Reshaping a minibinder against a bacterial DinB family protein

The starting design is a helical minibinder of 71 residues, and its target is a bacterial DinB family protein. All structures and binding effects here are model predictions, so experiments could show something different.

Target sequence: MADPLLETWQINARVVLYVLDAVDEAVFSLPAAAKGRSAPQMFAHIHDVRVMWLASGKALPDGIAKLGKQDRYDRETLRAALESSGQGIETMVASALETGKRVPGFKPHTPAFVGYLISHEGYHLGEIGVALREAGFPLDRKTAFGMWEWGVR

Starting design: SEEEKIERLKSLIRRLLEKYGDDDGFDPHDANMMIMVAEENPDAAKEILEFLAEFFPDDDEVQELREIFDN

The binder lays its second helix across the target's Val49, Met52, Trp53 and Phe106. Toward one end of this helix, binder Asp30 pairs with target Arg37; at the other, Glu40 pairs with target Arg102 and Lys107. The third helix lies alongside, touching target Met52, Ser56 and Lys66. Each step alters the working design, the best so far, and is compared with it.

Step 1 changes histidine 29 to tryptophan, aspartate 30 to glutamine and glutamate 40 to glutamine. His29 rests on target Tyr116 and His120, Asp30 hydrogen-bonds to target His45 and His120, and both acids form the salt bridges just described. Predicted binding is reduced, and the changes are dropped. No reliable bound arrangement emerges. Amides cannot replace the acids' charge, though the bulky tryptophan could also be responsible.

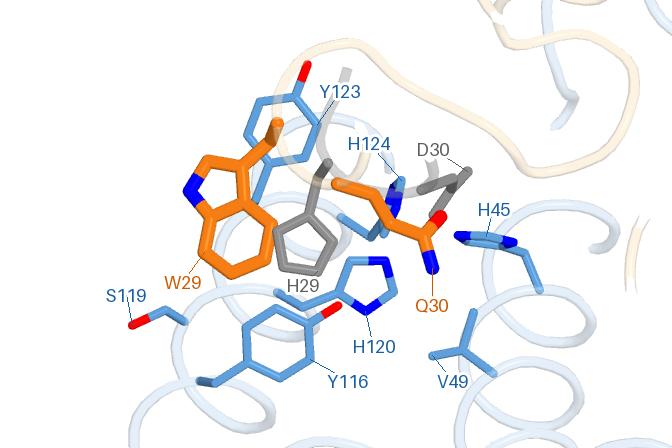
Histidine 29 to tryptophan and aspartate 30 to glutamine near target His45, Tyr116 and His120, with old side chains gray, new ones orange and target residues blue. Only one of the repeated predictions is pictured each time, with dashes for its possible hydrogen bonds; the text counts only contacts that most of the models share.

Step 2 changes aspartate 23 to tryptophan and methionine 36 to asparagine. Asp23 makes a backbone hydrogen bond with target Gly36, while Met36 lies against target Phe106. The result is a predicted loss, so the starting design stays. The binder's placement becomes uncertain. A short, polar asparagine is probably a poor partner for an aromatic ring, but its effect cannot be separated from the tryptophan's.

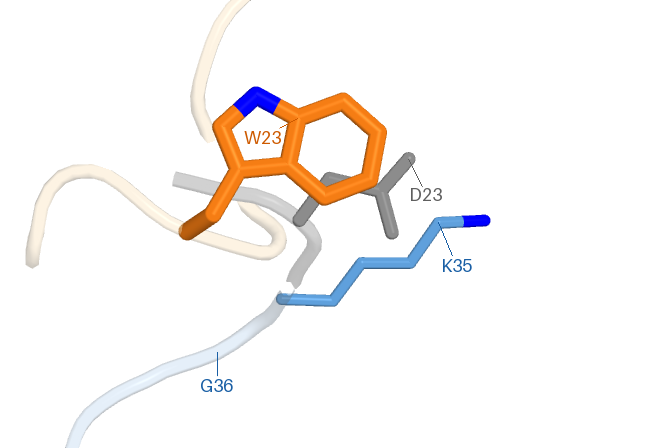
Aspartate 23 to tryptophan, beside target Lys35 and Gly36.

In step 3, aspartate 23 to glutamate lengthens the residue beside target Gly36, and glutamate 40 to lysine reverses the charge paired with target Arg102 and Lys107. The modelled interaction gets weaker, and neither change is kept. The contacts cannot be read with confidence, but repulsion between lysine and two positive neighbours is a plausible cause.

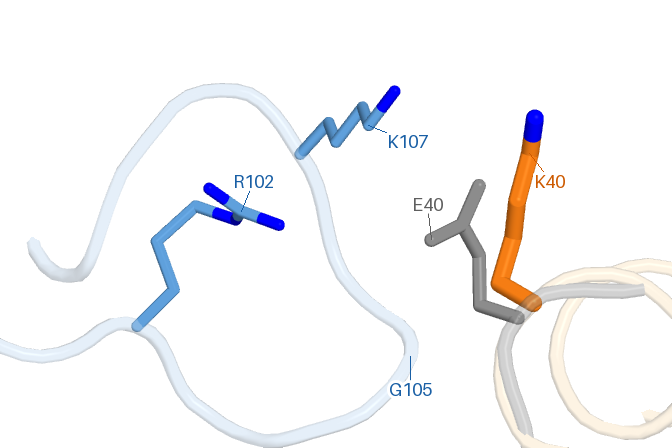
Glutamate 40 to lysine, with target Arg102, Gly105 and Lys107.

Step 4 changes histidine 29 to arginine and asparagine 32 to alanine. Both original residues touch target Tyr116, Asn32 through a hydrogen bond, and His29 also meets target His120. This pair brings a predicted loss and is set aside. Again the binder finds no dependable position. Alanine cannot make the side-chain hydrogen bond, and a long, charged arginine may fit badly among the rings.

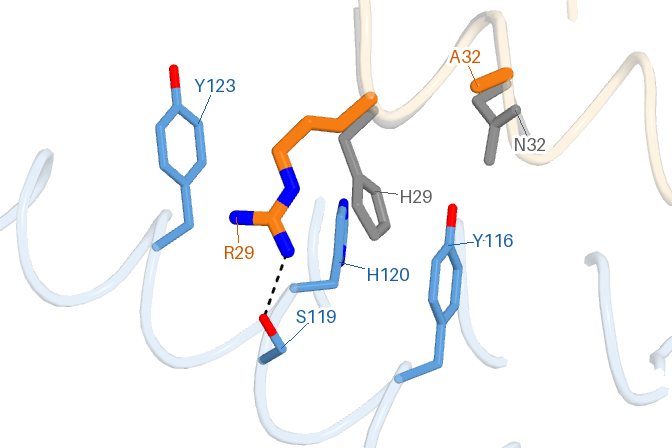
Histidine 29 to arginine and asparagine 32 to alanine, near target Tyr116, His120 and Tyr123.

Step 5 changes only valine 37 to glutamine, at a second-helix position touching target Trp53. Predicted binding is improved, and Gln37 enters the working design. It reaches target Met52 and Ser56 as well as Trp53. Nearby, binder Asn41 gives up a hydrogen bond to Ser56, while His29 gains one to target His120. The longer side chain probably fills space that valine leaves empty.

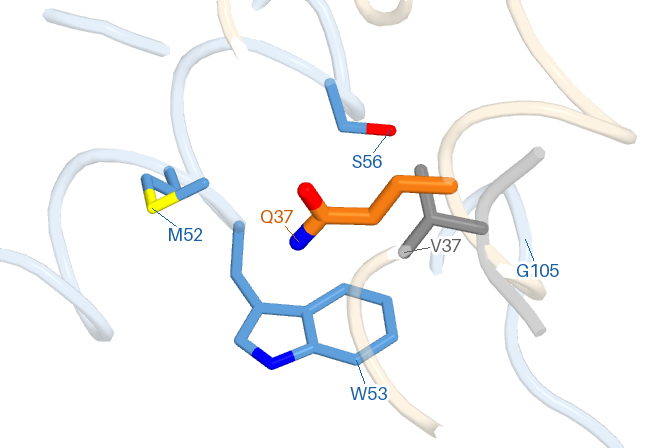
Valine 37 to glutamine, among target Met52, Trp53 and Ser56.

Step 6 changes aspartate 27 to leucine, aspartate 30 to alanine and phenylalanine 51 to arginine. Loop residue Asp27 grazes target Tyr123 and His124, Asp30 engages target Arg37 and His45, and Phe51, on the third helix, covers target His45 and Met52. A large predicted loss follows, and all three are discarded. No trustworthy complex is obtained. Removing a salt bridge and an aromatic contact together could account for this.

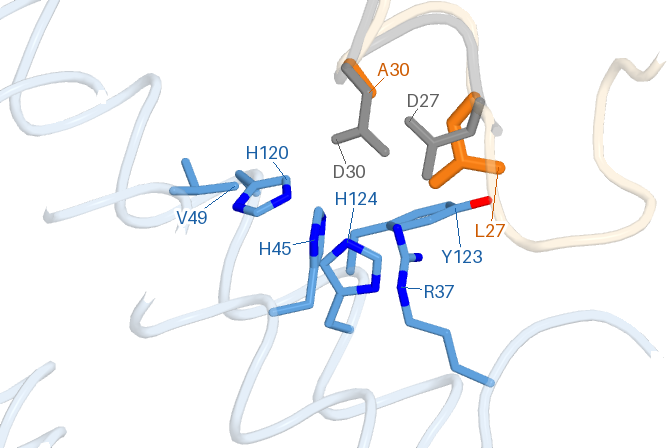
Aspartate 30 to alanine and aspartate 27 to leucine, laid onto the earlier design's pose near target Arg37, His45 and Tyr123.

Step 7 changes glutamate 47 to isoleucine and glutamate 50 to aspartate, both on the third helix. Glu47 only brushes target Ala55 and Lys66, and Glu50 has no lasting contact. The modelled interaction gets stronger, and both are carried forward. Ile47 settles against Ala55, Asp50 lightly touches Lys66, and binder Gln37 now hydrogen-bonds to target Ser56. Matching alanine's methyl group with a nonpolar partner may help, although neither change is tested alone.

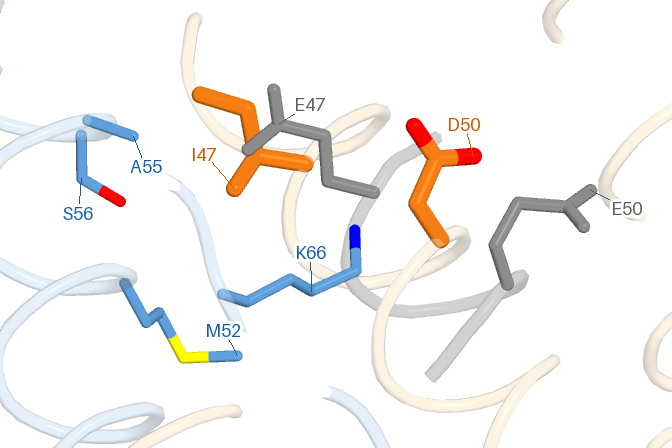
Glutamate 47 to isoleucine and glutamate 50 to aspartate, near target Ala55 and Lys66.

Step 8 changes aspartate 23 to glycine, aspartate 30 to alanine and methionine 33 to phenylalanine. The aspartates contact target Gly36 and target Arg37 and His45, respectively, while Met33 nestles among target Val49, Met52 and Trp53. Predicted binding is sharply reduced, leaving the working design as it was. The variant has no convincing placement. Losing Asp30 is again a candidate, and a rigid ring may not fit where flexible methionine does.

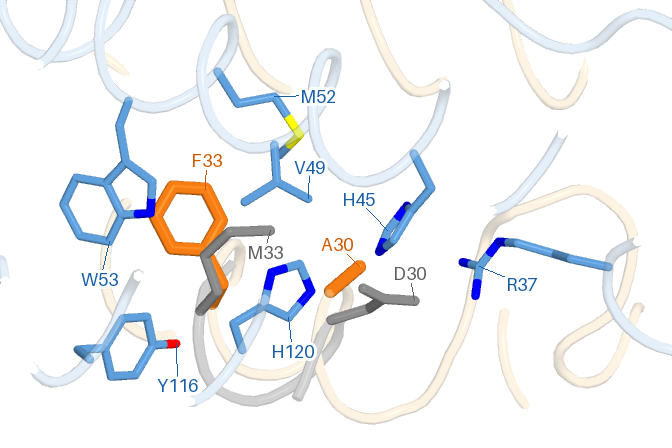
Methionine 33 to phenylalanine and aspartate 30 to alanine, with target Arg37, His45, Met52 and Trp53.

Step 9 changes glutamine 37 to alanine and phenylalanine 55 to glycine. Gln37 contacts target Met52, Trp53 and Ser56, whereas Phe55 just skims target Arg37 and His45. The predicted loss is large, and the pair is rejected. Ala37 reaches only Trp53, and Gly55 has no steady partner. This fits a need for length at binder position 37, though glycine may also loosen the third helix.

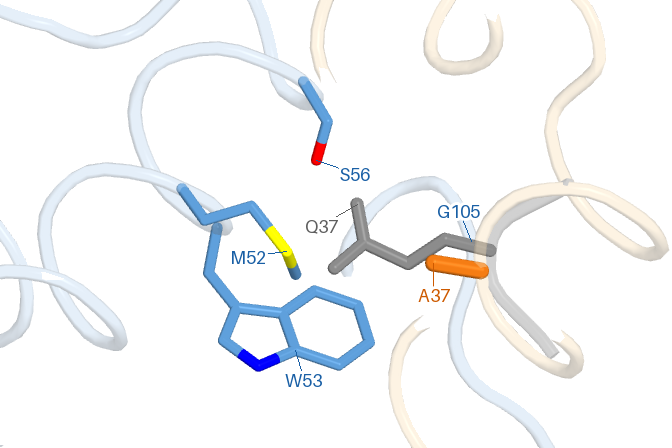
Glutamine 37 to alanine, facing target Met52, Trp53 and Ser56.

Step 10 changes glutamate 54 to aspartate and phenylalanine 55 to glutamate. Glu54 pairs with target Lys66 but also approaches the negative target Asp48; Phe55 still makes only glancing contacts. This yields a predicted gain, and both join the working design. Asp54 keeps the salt bridge without crowding Asp48. However, Glu55 now sits near that same acid, so the contacts do not clearly explain the gain.

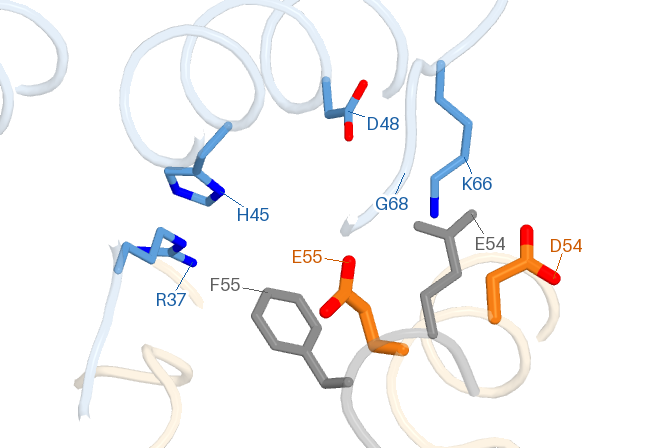
Glutamate 54 to aspartate and phenylalanine 55 to glutamate, near target Arg37, Asp48 and Lys66.

Step 11 changes glycine 25 to aspartate, histidine 29 to isoleucine and glutamine 37 to methionine. The Gly25 backbone hydrogen-bonds to target Arg37, His29 hydrogen-bonds to target His120 and leans on Tyr123, and Gln37 meets target Trp53 and Ser56. Predicted binding is improved, and all three are kept. Asp25 bonds to the backbone of target Gly36, Ile29 lies against His120 and Tyr123, and Met37 spans target Met52, Trp53 and Ser56. Binder Asp27 also gains a hydrogen bond to Tyr123. Methionine offers glutamine's reach with a nonpolar tip, which may suit this patch, but the credit belongs to the group.

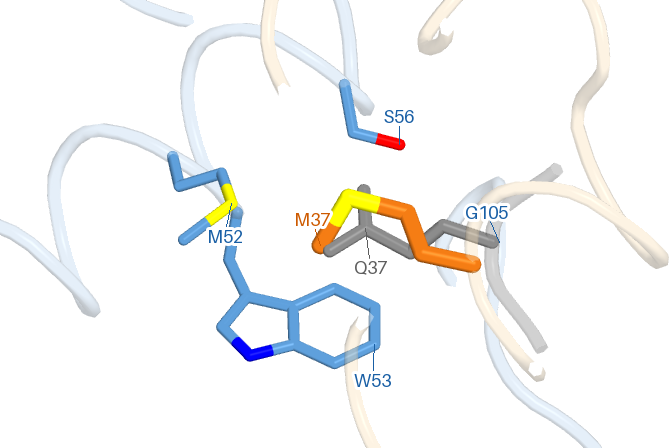
Glutamine 37 to methionine, among target Met52, Trp53 and Ser56.

Step 12 changes isoleucine 48 to valine, a third-helix residue in marginal contact with target Met52. The modelled interaction gets much weaker, so isoleucine stays. Val48 touches Met52 just as lightly, but binder Met33 loses that partner and Asp27 loses its hydrogen bond to target Tyr123. The direct contact explains little; Ile48 may instead support the binder's own packing and hold other side chains in place.

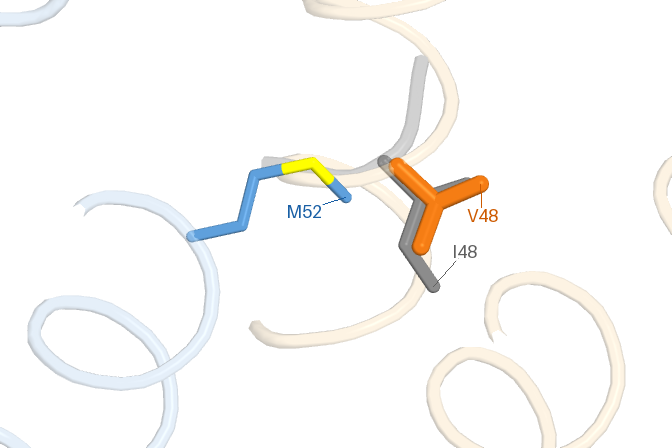
Isoleucine 48 to valine, beside target Met52.

Step 13 changes aspartate 24 to glycine, aspartate 27 to glutamate and alanine 45 to glycine. Asp24 grazes target Gly36, Asp27 hydrogen-bonds to target Tyr123 near the like-charged Glu127, and Ala45 has no steady target contact. The outcome is a predicted gain, and the three are adopted. The glycines add no contacts. Glu27 keeps the hydrogen bond, remains near Glu127 and forms a salt bridge with target Arg37, so its extra reach is a likely, though not isolated, contributor.

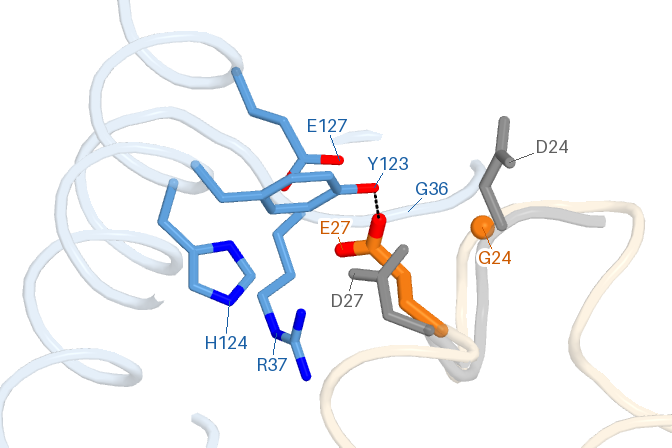
Aspartate 27 to glutamate and aspartate 24 to glycine, near target Gly36, Arg37, Tyr123 and Glu127.

Step 14 changes isoleucine 29 to lysine and methionine 37 to glutamine. Ile29 rests on target His120 and Tyr123, and Met37 on target Met52, Trp53 and Ser56. Predicted binding is reduced, and the working design stands. Lys29 adds hydrogen bonds to target His120 and His124, while Gln37 bonds to Ser56 but loses Met52. The new bonds may not repay the cost of withdrawing polar groups from water.

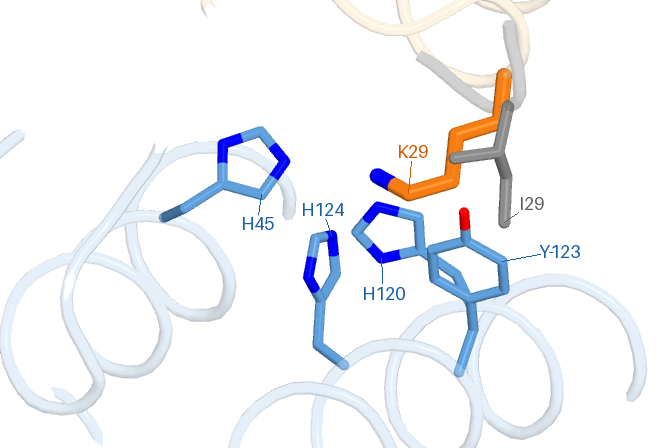
Isoleucine 29 to lysine, with target His120, Tyr123 and His124.

Step 15 changes proline 42 to leucine and phenylalanine 51 to aspartate. Pro42 sits in a loop without a steady target partner, and Phe51 covers target His45, Asp48 and Met52. There is a large predicted loss, and neither is retained. Leu42 gains no contact. Asp51 still touches Met52 and pairs with target Lys66, but no longer covers His45 or Asp48. The salt bridge seems a poor exchange for the ring, though losing proline could also disturb the loop.

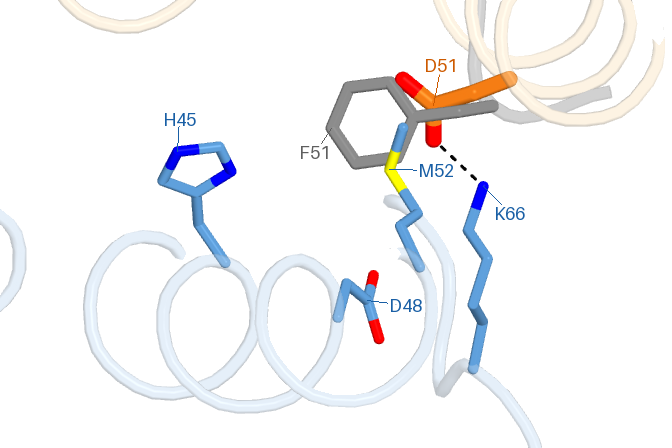
Phenylalanine 51 to aspartate, near target His45, Asp48, Met52 and Lys66.

Step 16 changes glutamate 27 to phenylalanine, isoleucine 29 to valine and glutamate 40 to lysine. Glu27 engages target Arg37 and Tyr123, Ile29 touches target His120 and Tyr123, and Glu40 pairs with target Arg102 and Lys107. The modelled interaction gets far weaker, and the changes are dropped. Val29 keeps the same partners, and Phe27 lies against target Tyr123 and His124. Lys40 faces the positive Lys107, and binder Asp30 loses its salt bridge to Arg37. Broken charge pairs at both ends of the helix probably outweigh the new aromatic contact.

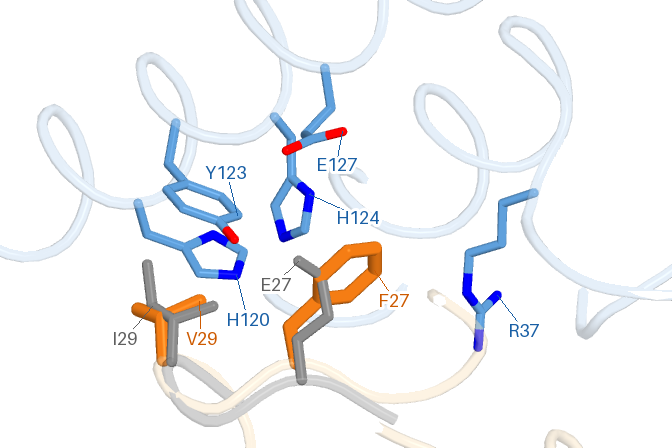
Glutamate 27 to phenylalanine and isoleucine 29 to valine, near target Arg37, His120 and Tyr123.

The best design overall is the one from step 13, which also carries changes from steps 5, 7, 10 and 11. Its predicted binding is much improved over the start, and its interface is modelled with confidence.

Final design: SEEEKIERLKSLIRRLLEKYGDDGDFEPIDANMMIMMAEENPDAGKIILDFLADEFPDDDEVQELREIFDN

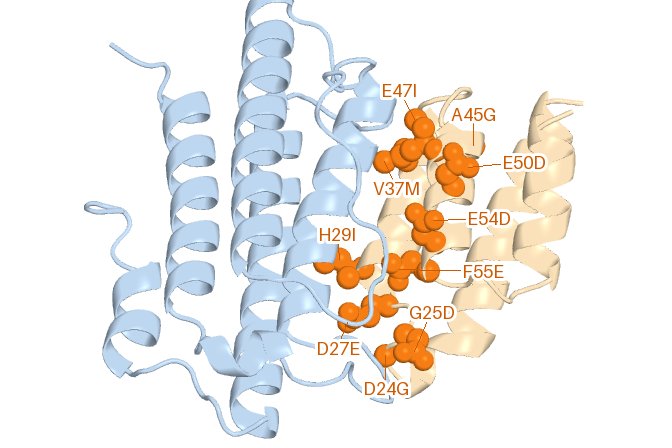
The final complex, with the target pale blue, the binder pale orange and side chains that differ from the start as orange spheres.

The predictions favor a nonpolar centre flanked by acids. Binder Met33, Met36 and a long side chain at position 37, methionine in the best design, cover the target surface around Met52 and Trp53. Ile47 and the ring of Phe51 extend that cover, Ile29 meets target His120 and Tyr123, and Ile48 appears to give support from behind. Around them, binder Glu27, Asp30 and Glu55 pair with target Arg37, Glu40 with Arg102 and Lys107, Asp54 with Lys66, and Asp23 with Lys35.

The predictions disfavor removing the negative charge at binder position 27, 30 or 40, placing a charge at 29 or 51, and shortening 37 or 48. Only valine 37 to glutamine and isoleucine 48 to valine are tested alone, so the other preferences are inferences from grouped changes.